Engineer: The target is the NfeD-like C-terminal domain-containing protein from Nakamurella: MTDSGAIGAVGTISIPTRGERGPGEVVLTLGGVRECYIADSDAPIERGQSVLVVDVAPHRHVTVVPWAGFPVPGAPVPQ

The starting antibody Fv, numbered sequentially along its heavy (HC) and light (LC) chains, is: VH: QVQLPESGPRLVKPSETLSLTCSVSGESDPGIVNFYTWIRQHPGKGLEWIGNILPKGDTSYSPSLKTRLTISIDTSKNQFYLRLNSATAADTAVYYCARTSLRYRRGGRRLHGLDVWGQGTTVTVSS VL: DIVMTQSPLSLPVTPGEPASISCRSSQSLLNSYGFNMLDWYLQKPGQSPQLLIYLASNRYSGVPDRFSGSGSGTYFTLKISRVEAEDVGVYYCMQSVKGPPTFGQGTKVEIK

Co-folded model of the target and the binder:
């Protein structure tokens, strides 16, 4: 998996994220293969919600935001 | 600087497929997720969202056009395509490619609306 | 679909005067994080639309400060404090809280 290979992928939350309280899990399809990734997010995201990968880290970690089929802001704009 | 020129045939016969290309240049920031959108503007009327595509190929389509609509990419050419089957006079419009982008940074993200637009290409569906 | 209704549809102005355009939505545009998912665009004669205001009240880069956006929920306003000749064109609001994104019908601003 390349460093940026998952950025821009859409997936489905399989284990809820808890924001700062801890990660969940997301199922991604990359190159036709479905795999689970550890999902971090700024705010809690429920199981079954579609998400967009916006950052990656080693060991199958990704950062996700909610995805509704078009761009949706989910977190405060940086200061 | 990002540019999104649209191209394709200006005249399409009824029942044929309307096909357009959006060529993307000037994108160079690997930390940004870009969303490329097709919008059309009917003669003397307002704007209608058609659909969007992510560089990795995920698409979203207007429900009213979905059964006739395909949006696709060729990443080797930095081009995105619109195909609208079974064209009718109601598909006569100016077609725009537009972009929005999302940058995630710790502590927030930036999302602008459709902040870059192509110049538009006019398509007429007529016999 | 969320219906976006603009008023007025035609707005003749004298340069130097203020202008105000409203946009009303059939459903709330407030998302679960407290953002109003409403953008304003200007289409100058013969040009593509350009972004003016995003998230109801934020001016896009390079947009003069005579433009301001306000509102929440279902009612939004774009104001031009002192109209200039370069401000003529058609103004559109667009919602992106719920698919498909939808536009208002446009407000044509023109010099009297």
């Amino acid at each position: 998996m390349t460093d940026s290979g998952a950025i821009g992928a859409v997936g489905t939350i399989s284990i809820p994220t808890r924001g700062e309280r801890g990660p969940g899990e997301v199922v991604l399809t990359l190159g036709g293969v479905r795999e689970c990734y550890i999902a971090d997010s700024d705010a809690p995201i429920e199981r079954g919600q579609s998400v967009l990968v916006v950052d990656v880290a080693p060991h199958r970690h990704v950062t996700v935001v909610p995805w509704a089929g078009f761009p949706v802001p989910g977190a405060p704009v940086p200061q | 600087q990002v540019q999104l020129p649209e191209s394709g045939p200006r005249l399409v016969k009824p029942s044929e497929t309307l096909s357009l290309t959006c060529s993307v240049s000037g994108e160079s920031d690997p930390g940004i997720v870009n969303f490329y959108t097709w919008i059309r503007q009917h003669p003397g009327k307002g704007l209608e969202w058609i659909g969007n595509i992510l560089p990795k190929g995920d698409t979203s389509y207007s429900p009213s056009l979905k059964t006739r609509l395909t949006i696709s990419i060729d990443t080797s050419k930095n081009q995105f395509y619109l195909r609208l089957n079974s064209a009718t006079a109601a598909d006569t419009a100016v077609y725009y490619c537009a972009r929005t982008s999302l940058r995630y940074r710790r502590g927030g993200r930036r999302l602008h609306g459709l902040d870059v637009w192509g110049q538009g290409t006019t398509v007429t569906v007529s016999s | 679909d969320i219906v976006m209704t603009q008023s007025p549809l035609s707005l003749p102005v004298t340069p130097g005067e203020p202008a105000s355009i409203s946009c009303r939505s059939s459903q709330s545009l407030l998302n679960s994080y407290g953002f109003n998912m409403l953008d304003w665009y200007l289409q100058k004669p013969g040009q593509s639309p350009q972004l003016l205001i995003y998230l109801a009240s934020n001016r896009y880069s390079g947009v003069p400060d005579r433009f301001s956006g306000s509102g929440s929920g279902t009612y939004f306003t774009l104001k031009i404090s002192r109209v200039e000749a370069e401000d003529v064109g058609v103004y559109y609001c667009m919602q992106s809280v719920k698919g498909p994104p939808t536009f208002g019908q446009g407000t044509k601003v023109e010099i009297k």

Analyst: The structures and the effects of every mutation are predictions, not measurements.

Engineer: Characterise the effect of HC S60R with HC L111I on binding.

Analyst: Predicted binding is essentially unaltered. In CDR-H2, Arg60 still rests against target Gly69 but loses serine's hydrogen bond to its backbone. In CDR-H3, Ile111 covers target Pro71 and Pro73 as leucine does, so either hydrophobic shape seems acceptable. The starting design remains the reference.

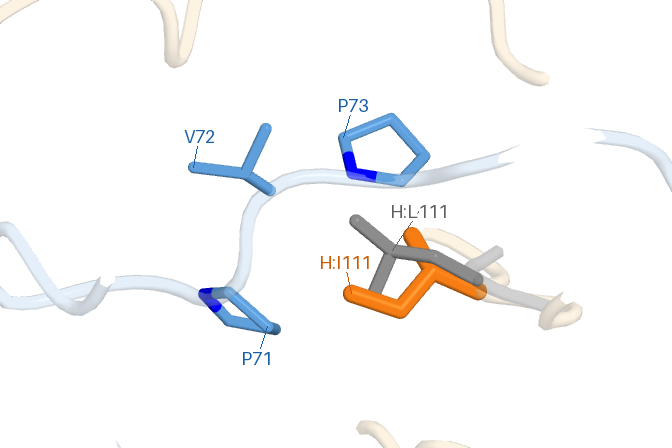
HC L111I beside target Pro71, Val72 and Pro73, with the old side chain gray, the new one orange and target residues blue. Only one of the repeated predictions is pictured each time, with dashes for its possible hydrogen bonds; the text follows the consensus of the predictions, so the two can differ.

Engineer: What happens if we go with HC Y104R and HC R109L?

Analyst: Predicted binding improves, and this becomes the reference. HC Tyr104 hydrogen-bonds to target Asp42 and lies against Val54, Asp55 and Thr63; arginine trades these for a salt bridge to Asp55. HC position 109 shifts from target Val65, Pro73 and Gly74 to Val54. Pairing charge with acid and leucine with valine plausibly helps, though their contributions cannot be separated.

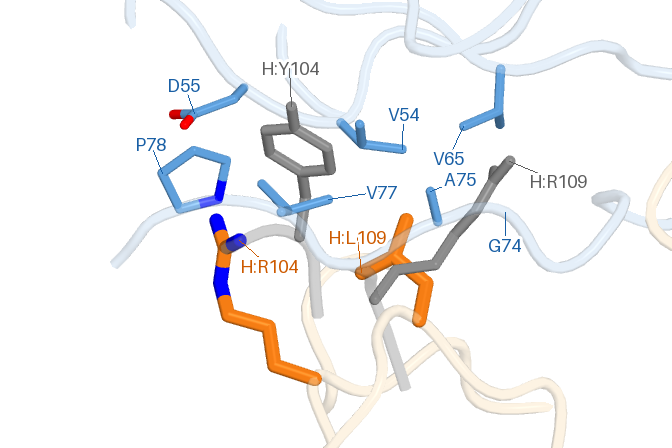
HC Y104R and R109L near target Val54, Asp55 and Val65.

Engineer: Describe how the HC I32Y, D58M and R104M mutant compares with the reference.

Analyst: It is predicted to bind more weakly. HC Tyr32 loses isoleucine's contact with target Val54, while HC Met58 stays against Val10. HC Met104 touches Val54 and Thr63 but, being uncharged, cannot keep the Asp55 salt bridge. Either loss could be responsible.

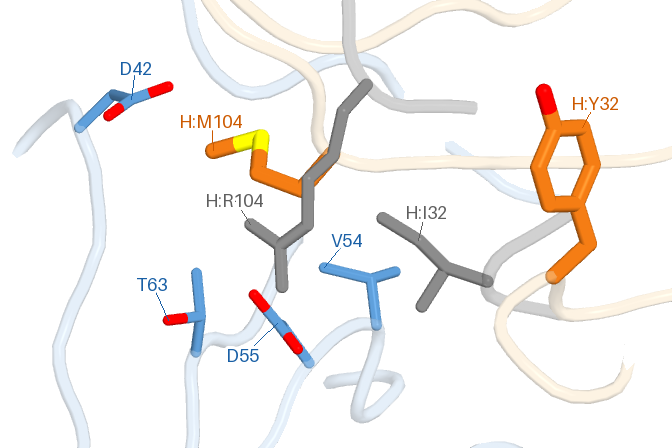
HC R104M and I32Y near target Val54, Asp55 and Thr63, with the old binder laid onto the new pose.

Engineer: How would HC F35L and LC M37A change engagement with the target?

Analyst: They strengthen predicted engagement, and both carry forward. HC Leu35, in CDR-H1, keeps phenylalanine's contacts with target Trp67 and Pro71 but leaves Phe70. LC Ala37 gives up methionine's contact with target Pro73, whose backbone gains a hydrogen bond from LC Asn31. The smaller side chains may let this proline-rich loop settle better.

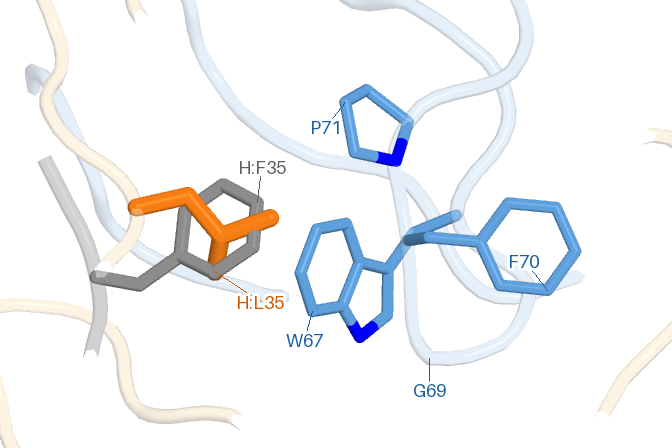
HC F35L beside target Trp67, Phe70 and Pro71.

Engineer: What is the effect of HC G107R, R110E and L111V?

Analyst: Favourable: predicted binding improves, making this the reference. HC Arg107 grazes target Asp42, Gly74 and Ala75, where glycine has no steady contact. HC Glu110 keeps target Val77 but loses arginine's hydrogen bond to Gln79, and HC Val111 retains both prolines. Elsewhere, HC Asp58 gains a hydrogen bond to the target's Val10 backbone. These contacts don't single out a cause.

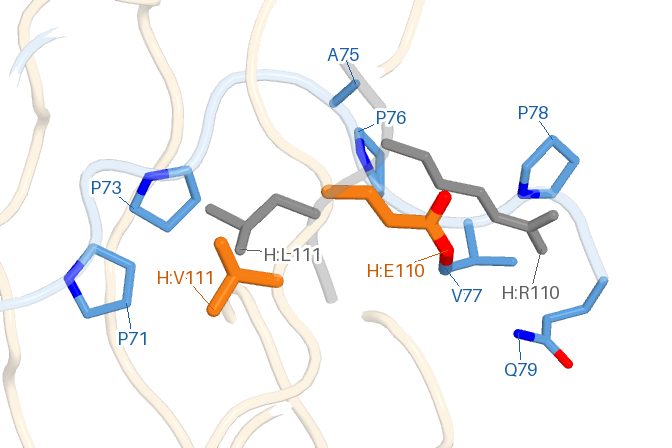
HC R110E and L111V near target Pro71, Pro73, Val77 and Gln79.

Engineer: What if we go with HC K56S and V111I?

Analyst: Predicted binding gets much weaker. HC Lys56, in CDR-H2, stretches along target Gly5, Gly8 and Ala9; serine hydrogen-bonds to the Gly8 backbone but no longer reaches Gly5. HC Ile111 keeps the prolines and adds target Val72. Since isoleucine appears tolerated there in the earlier mutant, losing lysine is the likelier cause.

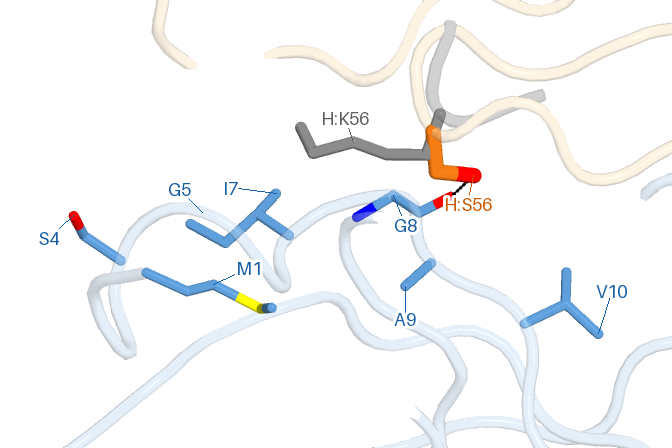
HC K56S beside target Gly5, Gly8 and Ala9.

Engineer: How does the LC S32G and S96N mutant compare?

Analyst: It is expected to bind more weakly than the reference. LC Gly32 loses serine's faint contact with target Val72, and LC Asn96, in CDR-L3, brushes Phe70 and Pro71 much as serine does. HC Leu102 also leaves target Trp67, but such small changes don't clearly explain the decline.

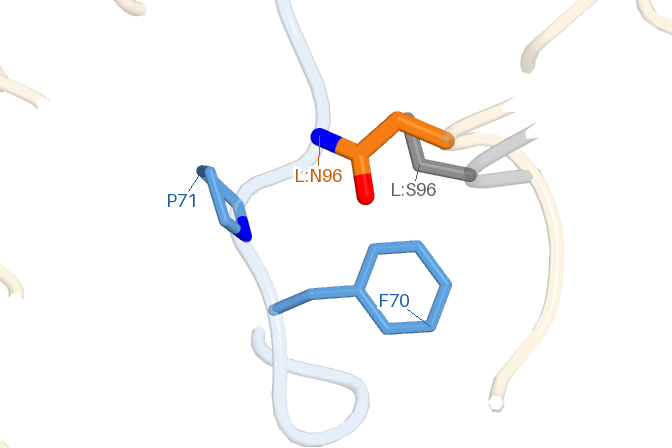
LC S96N beside target Phe70 and Pro71.

Engineer: How would LC L55H and K98R change engagement?

Analyst: They weaken it in the prediction. LC His55, in CDR-L2, still meets target Pro73, and LC Arg98, like lysine, only skims Phe70. A more polar ring may suit the proline less well than leucine does, though the direct contacts offer little explanation.

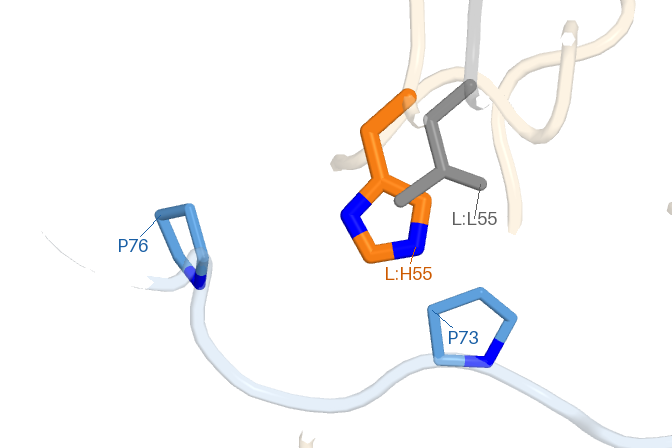
LC L55H near target Pro73 and Pro76.

Engineer: Characterise the effect of HC K56L with LC N31Q.

Analyst: Unfavourable: predicted binding suffers. HC Leu56 keeps target Gly8 and Ala9 but, like serine, misses Gly5. The longer LC Gln31 loses asparagine's hydrogen bond to the target's Pro73 backbone and only grazes Val72 and Pro73. Both original side chains seem well sized to reach these stretches of backbone.

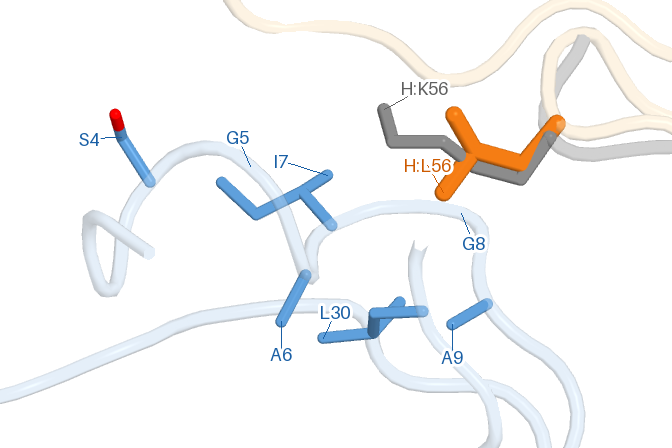
HC K56L beside target Gly5, Gly8 and Ala9.

Engineer: What happens with LC L55F and P101M?

Analyst: Predicted binding gets weaker. LC Phe55 adds target Pro76 to its Pro73 contact, and LC Met101 lies against Phe70 as proline does. However, the HC Arg104 salt bridge to target Asp55 and the HC Asp58 hydrogen bond to Val10 disappear. The added bulk may shift the fit at the expense of distant polar contacts.

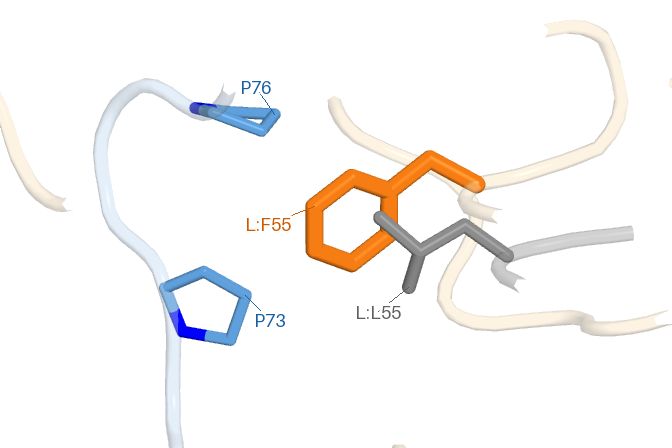
LC L55F near target Pro73 and Pro76.

Engineer: Describe how the HC L102M and G108R mutant binds.

Analyst: It is predicted to bind more tightly and becomes the reference. HC Met102 keeps target Trp67 and Pro71 and also reaches Leu52. HC Gly108 offers only a backbone hydrogen bond to target Asp42; arginine forms a salt bridge with it, hydrogen-bonds to the Gly74 backbone and touches Ala75. Fuller hydrophobic coverage and a second paired acid could both contribute.

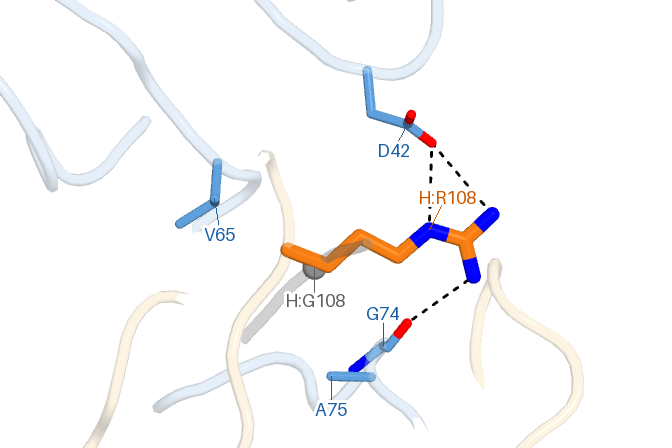
HC G108R beside target Asp42, Gly74 and Ala75.

Engineer: How would HC V33I and LC P101I change engagement?

Analyst: They leave predicted engagement about the same, so neither is kept. HC Ile33 sits more firmly on target Ile7 and Gly8 than valine and reaches Val54, while LC Ile101 has a looser hold on Phe70 than proline. The changes may offset each other, or both may matter little.

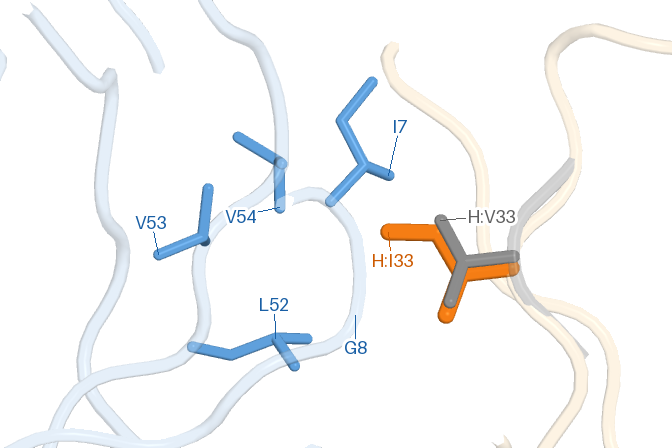
HC V33I near target Ile7, Gly8 and Val54.

Engineer: What is the effect of HC S60E and L109N?

Analyst: Predicted binding suffers badly. HC Glu60 loses the hydrogen bond to the target's Gly69 backbone, though the earlier Arg60 mutant does too without evident cost. HC Asn109 keeps target Val65 but loses Val54 and leucine's backbone hydrogen bonds with Gly74 and Ala75. A polar amide probably suits these valines poorly, and glutamate's charge may add a penalty.

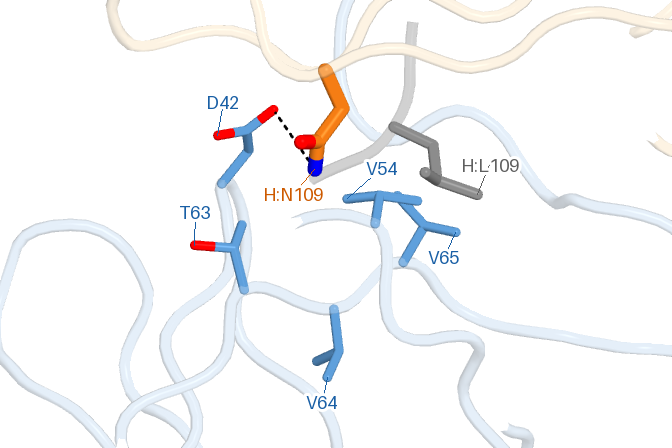
HC L109N near target Val54 and Val65, with the old binder laid onto the new pose.

Engineer: What if we go with LC Y33T and G99E?

Analyst: Binding is predicted to weaken. LC Tyr33, in CDR-L1, spans target Val72, Pro73 and Gly74; threonine keeps Gly74 and hydrogen-bonds to the Pro73 backbone, but covers less. LC Glu99 presses on target Phe70, which glycine hardly reaches. Losing the broad ring or placing a charge against phenylalanine could each be costly.

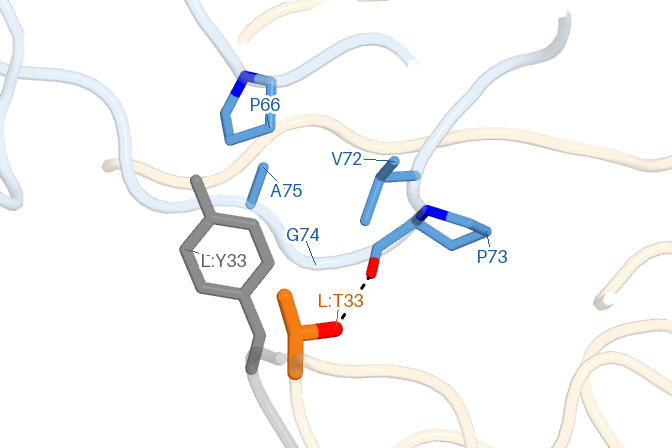
LC Y33T beside target Val72, Pro73 and Gly74.

Engineer: How does the HC D58I and L109I mutant compare?

Analyst: It is expected to bind more weakly than the reference. HC Ile58 touches target Val10 but loses aspartate's hydrogen bond to its backbone. HC Ile109 keeps both target valines and adds Thr63 and a backbone hydrogen bond to Asp42. Yet, like asparagine, it loses the backbone pairing with Gly74 and Ala75, suggesting that shape matters here alongside hydrophobicity.

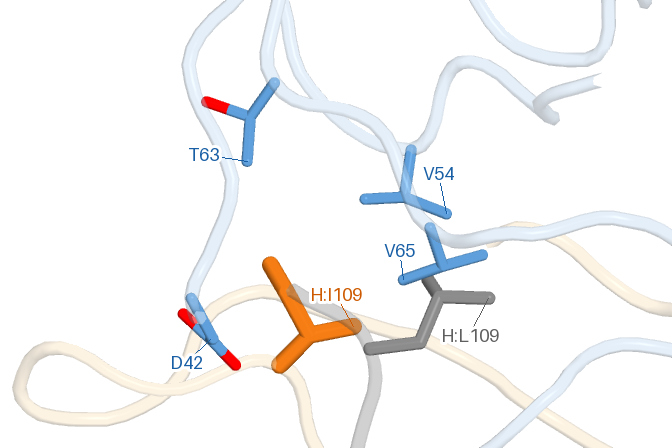
HC L109I near target Asp42, Val54, Thr63 and Val65, with the old binder laid onto the new pose.

Engineer: How would HC H112A, LC S32I and LC F35K change engagement?

Analyst: Predicted engagement is roughly unchanged, and the reference stands. HC position 112 has no steady target contact either way, and LC Ile32 loses only a faint touch on target Val72. LC Lys35 lies along Pro73 and Gly74 instead of phenylalanine's Gly74 and Ala75, so a ring seems dispensable there.

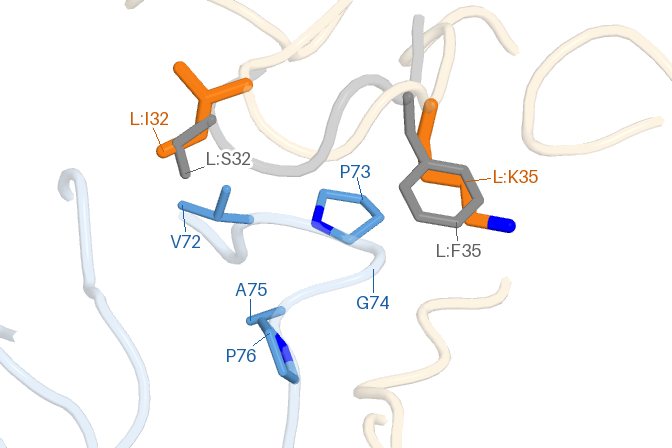
LC F35K and S32I near target Val72, Pro73, Gly74 and Ala75.

Engineer: Which design is best overall?

Analyst: The one combining HC F35L, L102M, Y104R, G107R, G108R, R109L, R110E and L111V with LC M37A. It has a confidently modelled interface and is predicted to bind far better than the start: VH: QVQLPESGPRLVKPSETLSLTCSVSGESDPGIVNLYTWIRQHPGKGLEWIGNILPKGDTSYSPSLKTRLTISIDTSKNQFYLRLNSATAADTAVYYCARTSMRRRRRRLEVHGLDVWGQGTTVTVSS VL: DIVMTQSPLSLPVTPGEPASISCRSSQSLLNSYGFNALDWYLQKPGQSPQLLIYLASNRYSGVPDRFSGSGSGTYFTLKISRVEAEDVGVYYCMQSVKGPPTFGQGTKVEIK

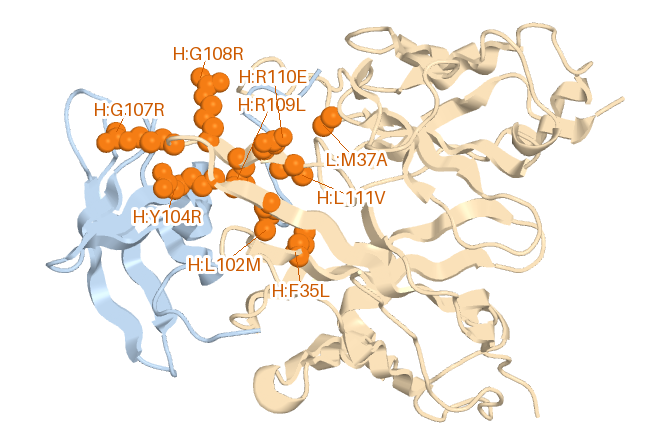
The final complex, with the target pale blue, the binder pale orange and side chains that differ from the start as orange spheres.

Engineer: What does this target want from a binder?

Analyst: With the caveat that no mutation is tested alone, the predictions favor arginines at HC 104 and 108, paired with target Asp55 and Asp42. Between them, HC 109 favors leucine, covering target Val54 and Val65 while its backbone pairs with Gly74 and Ala75.

The target's Leu52, Trp67, Pro71 and Pro73 suit moderately sized hydrophobic residues: HC Leu35, Leu54, Met102 and Val111, and LC Leu55, with LC Tyr33 lying along the loop. Exposed target backbone suits polar partners: HC Lys56 at Gly5, HC Asp58 at Val10, HC Ser60 at Gly69 and LC Asn31 at Pro73.

The predictions argue against shorter, uncharged residues at HC 56, hydrophobic ones at HC 58 or 104, asparagine or isoleucine at HC 109, and rings at LC 55. Extra contact is not enough when salt bridges or backbone hydrogen bonds are lost along the way.